The target is an SH3 domain-containing protein from Chryseobacterium.

Target sequence: MKYIYPKESNTNFIIQDSDGFTNLRKEKNSSSQILQKINTGEQVEVLDQNGDWWLVVSKEGKKGYVHKSRIKSE

Starting antibody Fv, numbered sequentially along each chain: VH: QVQLVESGGGVAQPGRSLRLSCAASGFGLVLLLWHWVRQAPGKGLEWVAGIFRLRRFTYYTDSVKGRFTISRDNSRSTLYLDINSLRAEDTAVYYCAREYFRGTFWILDLWGLGTLVTVSS VL: DIQVTQSPSSLSAFVGDRVTITCRASQGADDELNWYQQKPGRAPKLLISSASGEERGVPSRFTASGSGTHFTLTISSLQPEDFATYYCQQDDDSMWIAFGGGTKVDIK

Co-folded model of the target and the binder:
Amino acid sequence: MKYIYPKESNTNFIIQDSDGFTNLRKEKNSSSQILQKINTGEQVEVLDQNGDWWLVVSKEGKKGYVHKSRIKSE
Amino acid sequence: QVQLVESGGGVAQPGRSLRLSCAASGFGLVLLLWHWVRQAPGKGLEWVAGIFRLRRFTYYTDSVKGRFTISRDNSRSTLYLDINSLRAEDTAVYYCAREYFRGTFWILDLWGLGTLVTVSS
Amino acid sequence: DIQVTQSPSSLSAFVGDRVTITCRASQGADDELNWYQQKPGRAPKLLISSASGEERGVPSRFTASGSGTHFTLTISSLQPEDFATYYCQQDDDSMWIAFGGGTKVDIK
């Protein structure tokens, strides 16, 4: 089995959504369980950038997926 | 090849402070999710604190909140736990551990050997 | 909040016995519960994850199963090297980590 180590990055990622927030989801789709809402402007830790749904960790410590269109680098 | 090595344990009086360190070595050393887990003599595992790469995201179990501070120095690949206002119940072996995403779930896949903190009255 | 309950706290069994250890996890249960083995004087190590059917480094006598909030670790034929304490750990998509209380397995 292969362990995937996150790539080192100095890039800070923030949530940017015209609704003022985005949903942190359990699965890589928009119909899965919502773990929390993350407000626009909040920083997230991006752990995996494969595909359209990125694996992130919120300030509150929840781990899940956010669509990449709602994540901006600063 | 990848190793976590804790240090800084010892004997301390109640009310005093200690700093624990966890040095990471080997390939792939930037650990995004680091934790301290402790184990009192003869007892089970207790999660103590966790920290993300950004160092702003820190989390603590209730019994240590306000007394313990987790931090990290990414340039030195080192995790710290500053233990203040020590109590007898803080006596334990302290492990650092990495949390890792393995496809669809999270595991604690790498553990140090532990460092003993003894709080004597 | 600790929401993982493990039983029994200890057991003794003969080599060759079938042994079952149980964990009950908190609400929102998926098939996401991990088992760790800790031998005396050593750090814990991952034994089986609830989602891993492909962990080839684990002896076949160890099986993990579960549904809902009820999870088991079974050792089908206990061996002398299985003398250890076993911990379950729920993966609930948060930074907070909850371990079961542990099960000490003594071999007679």

All structures and effects on binding described here are computed predictions, not measurements.

What happens with heavy G28R/I107V and light S94G? Heavy G28 grazes target Y5, heavy I107 makes no lasting contact, and light S94 rests against target K62 while its backbone hydrogen-bonds to K63.

Prediction: The variant scores below the starting design. Glycine keeps the backbone bond but loses the K62 packing, a possible cost, and neither new heavy residue engages the target.

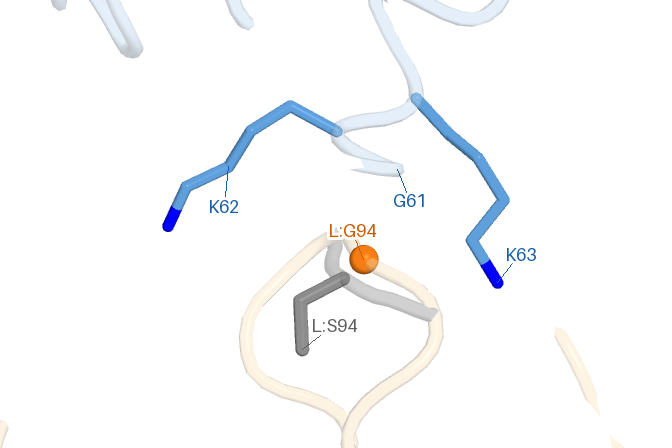
Light S94G beside target G61, K62 and K63, with the old side chain gray, the new orange and the target blue. Dashes in these pictures mark polar contacts in a single prediction; the text goes by what most predictions agree on, which may be fewer bonds.

How does heavy L33I/R98K with light S94R fare? Heavy L33 brushes target L47 and K63, heavy R98 has no stable partner, and light S94 meets target K62.

Prediction: The calculation disfavors it. Both heavy replacements make only marginal contact. Light R94 puts positive charge beside target K62, suggesting repulsion, and light W96 loses target E60.

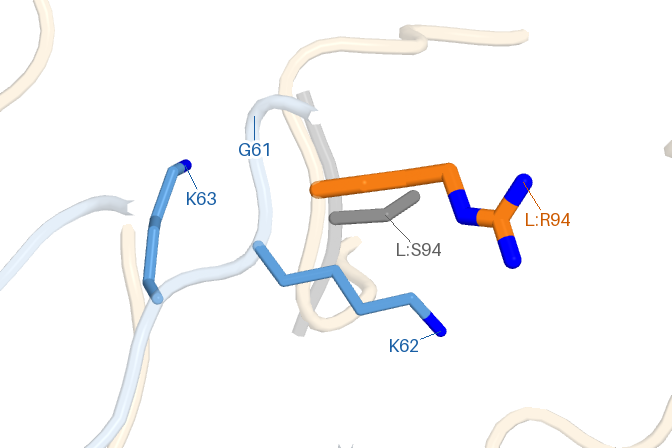
Light S94R near target G61, K62 and K63.

What about heavy G103F/W106E/D109V? G103 skims target Y65, W106 lies against target L47, L55 and K63, and D109 holds no contact.

Prediction: The modelled interface deteriorates. Heavy E106 forms a salt bridge with target K63, but the binder shifts and heavy E99 loses its own bridge there. Giving up tryptophan's hydrophobic contacts for a substitute bridge is probably a poor trade.

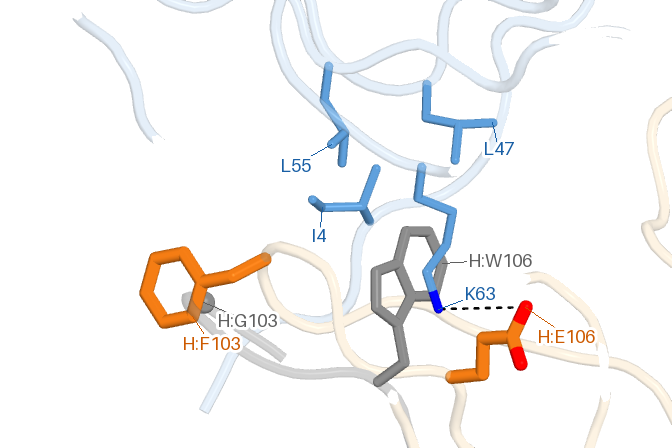
Heavy W106E/G103F with target I4, L47, L55 and K63.

Heavy R53 forms a salt bridge with target E45, which heavy L54 also touches. What follows from heavy R53L/L54M, plus light S94P beside target K62?

Prediction: The combination is predicted to be damaging. The binder cannot be placed reliably, so its contacts offer no explanation, although leucine cannot form arginine's salt bridge.

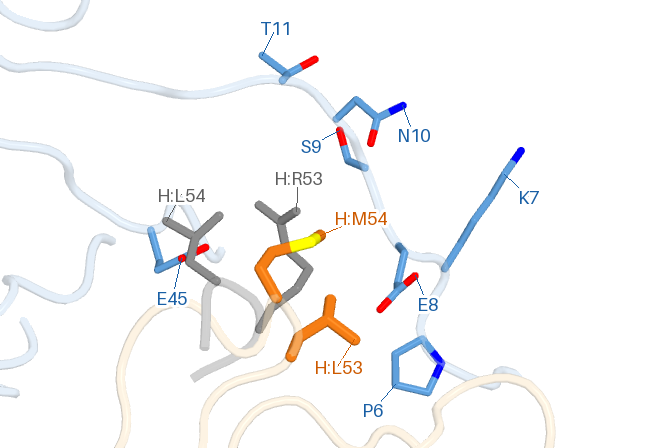
Heavy R53L/L54M with target P6, E8, T11 and E45.

Does heavy R56Y/Y100T/R102Y change things? R56 hydrogen-bonds to target Q43, Y100 leans on target Y3, and R102 is unengaged.

Prediction: It is tolerated, scoring about level with the start, which remains the current lead. Heavy T100 and Y102 both contact target Y3, perhaps offsetting the lost Q43 bond.

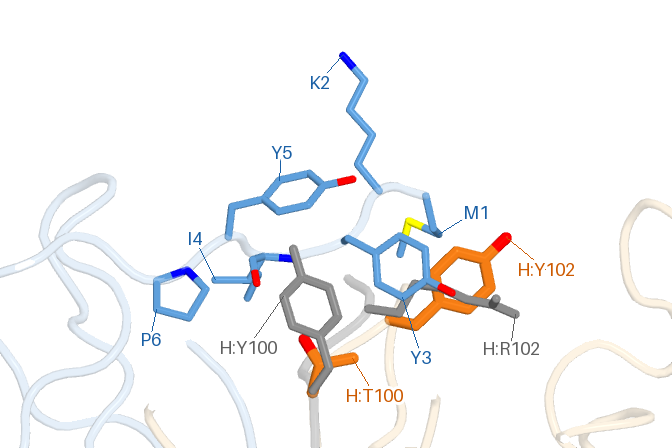
Heavy Y100T/R102Y beside target M1 through P6.

And heavy Y59R/F101Y/R102Y? Y59 covers target K59, E60 and G61 and hydrogen-bonds to the target backbone at S58 and K59. Heavy F101 touches target L55, while heavy R102 has no partner.

Prediction: This variant scores far below the current lead. No dependable arrangement emerges, so blaming the removal of heavy Y59 from that target loop is only a guess.

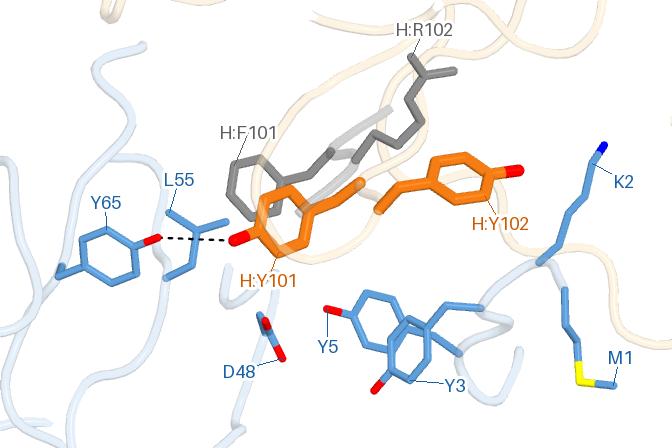
Heavy F101Y/R102Y with target Y3, D48, L55 and Y65.

What does heavy L54A/R56L do, given that L54 contacts target E45 and R56 hydrogen-bonds to target Q43?

Prediction: The modelled interface improves, and both mutations enter the current lead. Heavy A54 and R53 gain backbone hydrogen bonds to target E45, while heavy L56 settles against target Q43. Smaller side chains may let this loop, CDR-H2, approach the target strand more closely.

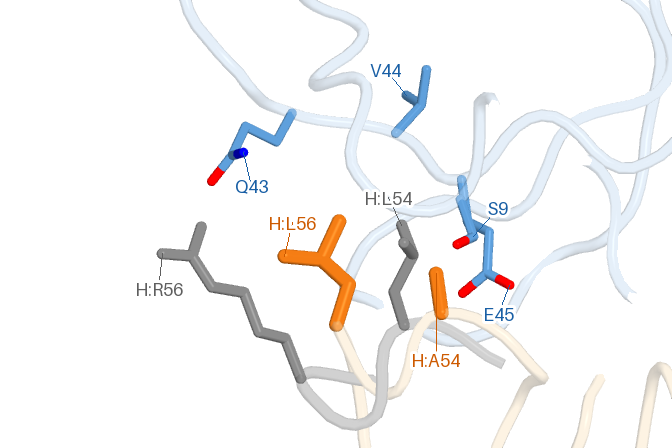
Heavy L54A/R56L near target Q43, V44 and E45, with the old binder overlaid on the new pose.

How about heavy W106F with light D92Y/D93T? Heavy W106 contacts target L47, L55 and K63, and light D92 grazes target K62. Light D93 bridges to target K26, touches L35 and pairs backbones with K63.

Prediction: It is disfavored by the calculation. Heavy F106 keeps tryptophan's partners, but both light replacements make only glancing contact. The bonds lost at light position 93 may contribute, as may looser CDR-H2 contact with target E45.

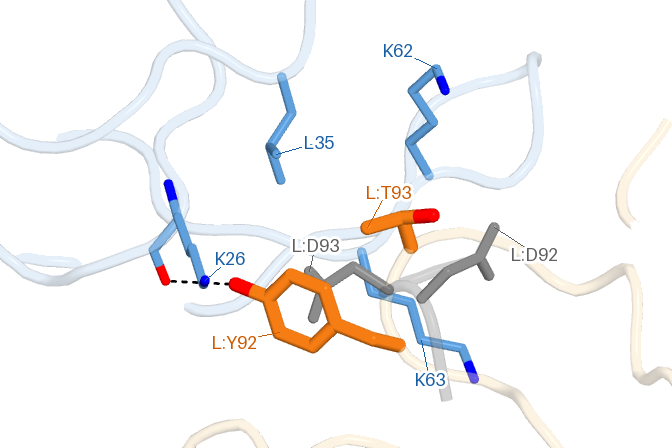
Light D92Y/D93T with target K26, L35, K62 and K63.

What if heavy E99I/W106F accompanies light S94I? Heavy E99 forms a salt bridge with target K63, heavy W106 spans that lysine and target L47 and L55, and light S94 touches target K62.

Prediction: The result falls below the current lead. The binder moves, heavy F106 misses target L55, and light I94 scarcely engages. Uncharged heavy I99 cannot keep the K63 bridge, a plausible cause.

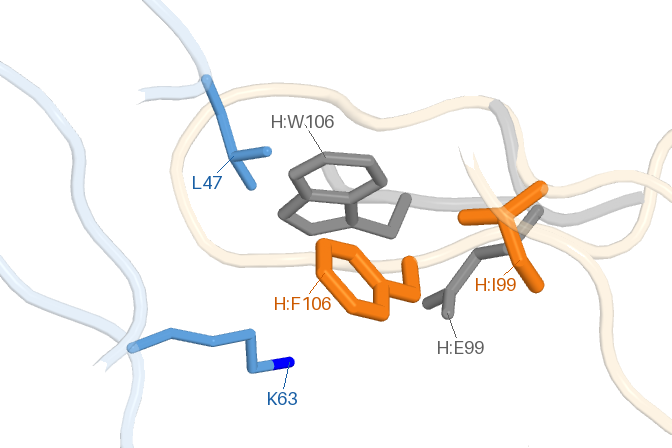
Heavy E99I/W106F near target L47 and K63, with the old binder overlaid on the new pose.

Where does heavy F52T/W106F with light M95K land? Heavy F52 touches target E45, L47 and V57, heavy W106 meets target L47, L55 and K63, and light M95 pairs backbones with target G61.

Prediction: The calculation favors it, and all three mutations join the current lead. Heavy T52 hydrogen-bonds to target E45 and retains V57, heavy F106 keeps target L55 and K63, and light K95 meets target E60. A hydroxyl probably suits the acidic E45 better than a ring does, though no mutation is tested alone and several light-chain contacts disappear.

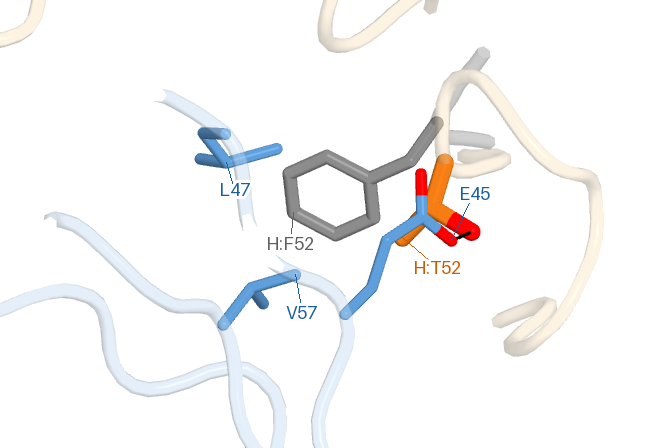
Heavy F52T with target E45, L47 and V57.

What comes of heavy F101H with light E32R/D93W? Heavy F101 rests on target L55, while light E32 and D93 now only brush target K26 and K62, respectively.

Prediction: The set is predicted to be advantageous and becomes the current lead. Light W93 lies against target G61 and K62 and hydrogen-bonds to the backbone of E60 and G61. Its broad ring and hydrogen-bond donor may outweigh heavy H101's faint contact with target L55 and light R32's like charge near target K26.

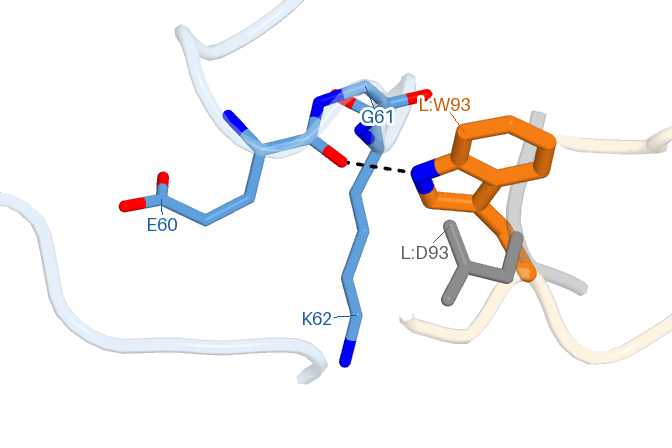
Light D93W beside target E60, G61 and K62.

What is the effect of heavy E99A with light W93T? The glutamate pairs with target K63, and the tryptophan engages target E60 through K62.

Prediction: The modelled interface deteriorates sharply. The binder shifts, heavy A99 has no partner, and light T93 only skims target K62. The shorter side chains probably remove two anchors at once.

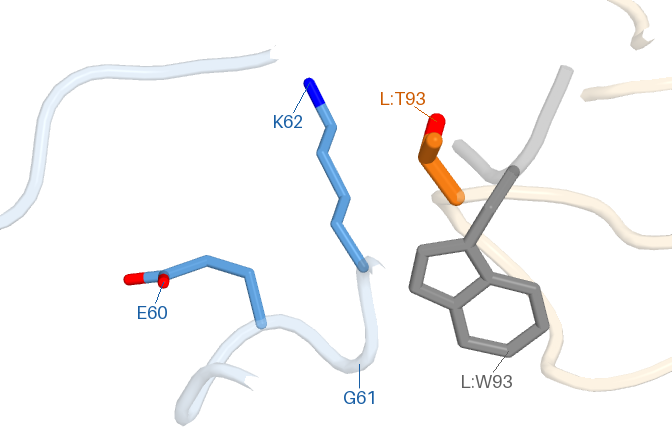
Light W93T beside target E60, G61 and K62.

How does heavy R55K/Y59H compare? R55 forms a salt bridge with target E8, and Y59 bonds to the target S58 backbone while covering K59 through G61.

Prediction: It is strongly disfavored. In a shifted pose, heavy K55 loses the bridge and heavy H59 only bonds to the target K59 backbone. Light W93 also loses its hydrogen bonds. Preserving charge or aromatic character seems insufficient when reach and shape change.

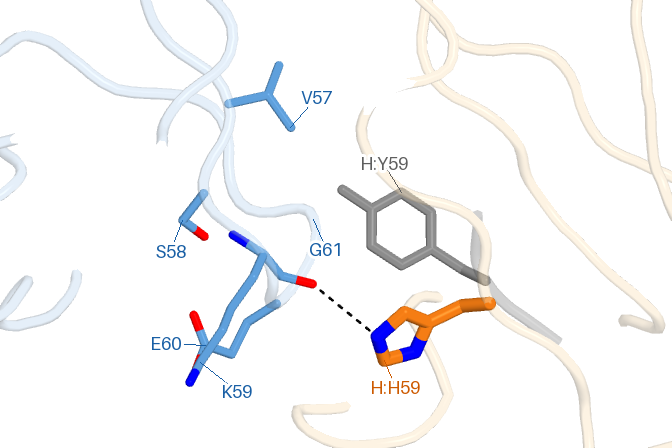
Heavy Y59H along target V57 through G61.

What happens when heavy Y59S and light W93Q replace the rings lying along target S58 through K62?

Prediction: The variant scores far below the current lead. The binder repositions, heavy S59 loses contact, and light Q93 bonds to the target K63 backbone instead. These polar side chains likely lack the surface to cover this loop.

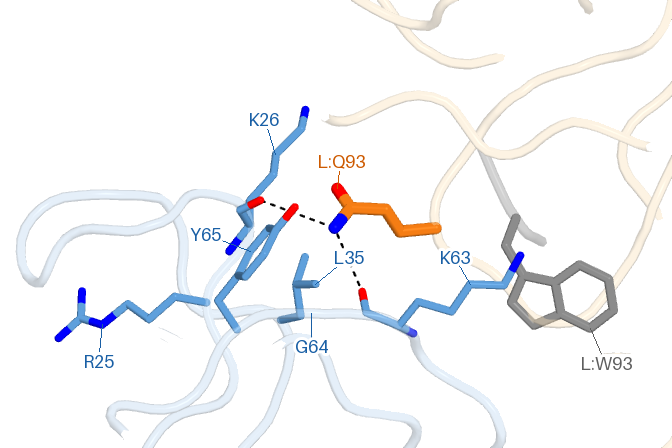
Light W93Q near target K26, L35 and K63, with the old binder overlaid on the new pose.

What about heavy E99A/T104P? E99 bridges to target K63, while T104 bonds to the target K26 backbone and nestles against K26, K63, G64 and Y65.

Prediction: The pair is predicted to be severely damaging. The pose changes, the bridge disappears, and heavy P104 retains only target Y65. Proline cannot donate a hydrogen bond, which may compound the loss of charge.

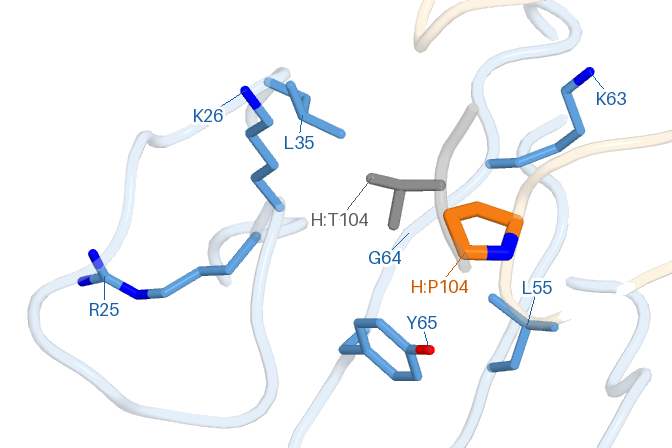
Heavy T104P with target K26, K63, G64 and Y65.

How does heavy Y59K/E99D with light D30G fare? Heavy Y59 covers target K59 through G61, while heavy E99 and light D30 form salt bridges with target K63 and K26, respectively.

Prediction: The calculation heavily disfavors it. Heavy D99 preserves its bridge, but light G30 loses contact and heavy K59 hardly meets the loop. The missing ring and lost K26 bridge are plausible causes.

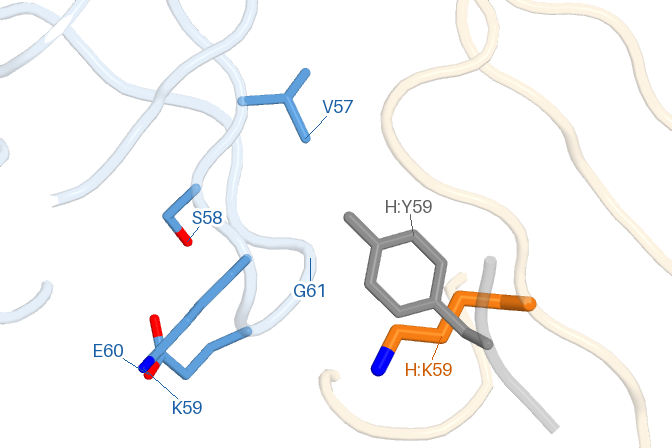
Heavy Y59K along target V57 through G61.

The best design carries heavy F52T/L54A/R56L/F101H/W106F and light E32R/D93W/M95K. It scores far above the start, with a confidently predicted interface.

Final sequence: VH: QVQLVESGGGVAQPGRSLRLSCAASGFGLVLLLWHWVRQAPGKGLEWVAGITRARLFTYYTDSVKGRFTISRDNSRSTLYLDINSLRAEDTAVYYCAREYHRGTFFILDLWGLGTLVTVSS VL: DIQVTQSPSSLSAFVGDRVTITCRASQGADDRLNWYQQKPGRAPKLLISSASGEERGVPSRFTASGSGTHFTLTISSLQPEDFATYYCQQDDWSKWIAFGGGTKVDIK

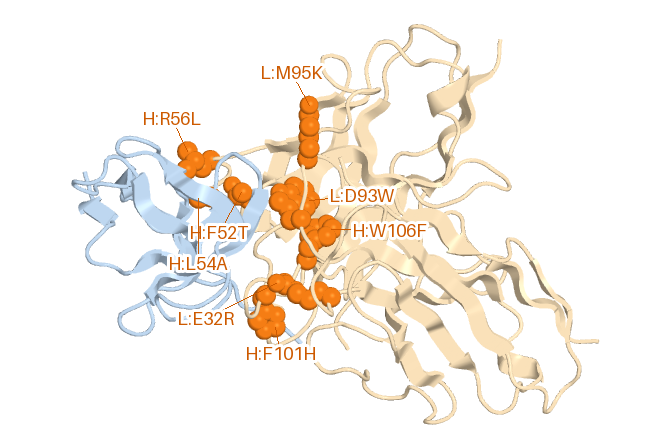
The whole final complex, with the target pale blue, the binder pale orange and side chains that differ from the start as orange spheres.

Against this target, the predictions favor a close fit around target E45: a small hydrogen-bonding side chain at heavy 52, a small residue at heavy 54 and leucine at heavy 56, alongside heavy R53. They also favor large aromatics that donate hydrogen bonds, heavy Y59 and light W93, along target S58 through K62. Complementary charges surround these contacts, with heavy E99 facing target K63, heavy R55 facing target E8 and light D30 facing target K26, whose backbone also bonds to heavy T104.

The predictions argue against replacing either aromatic, removing the acid at heavy 99, or introducing proline at heavy 104 or glutamate at heavy 106. Because every variant combines mutations, these preferences for individual positions remain inferences.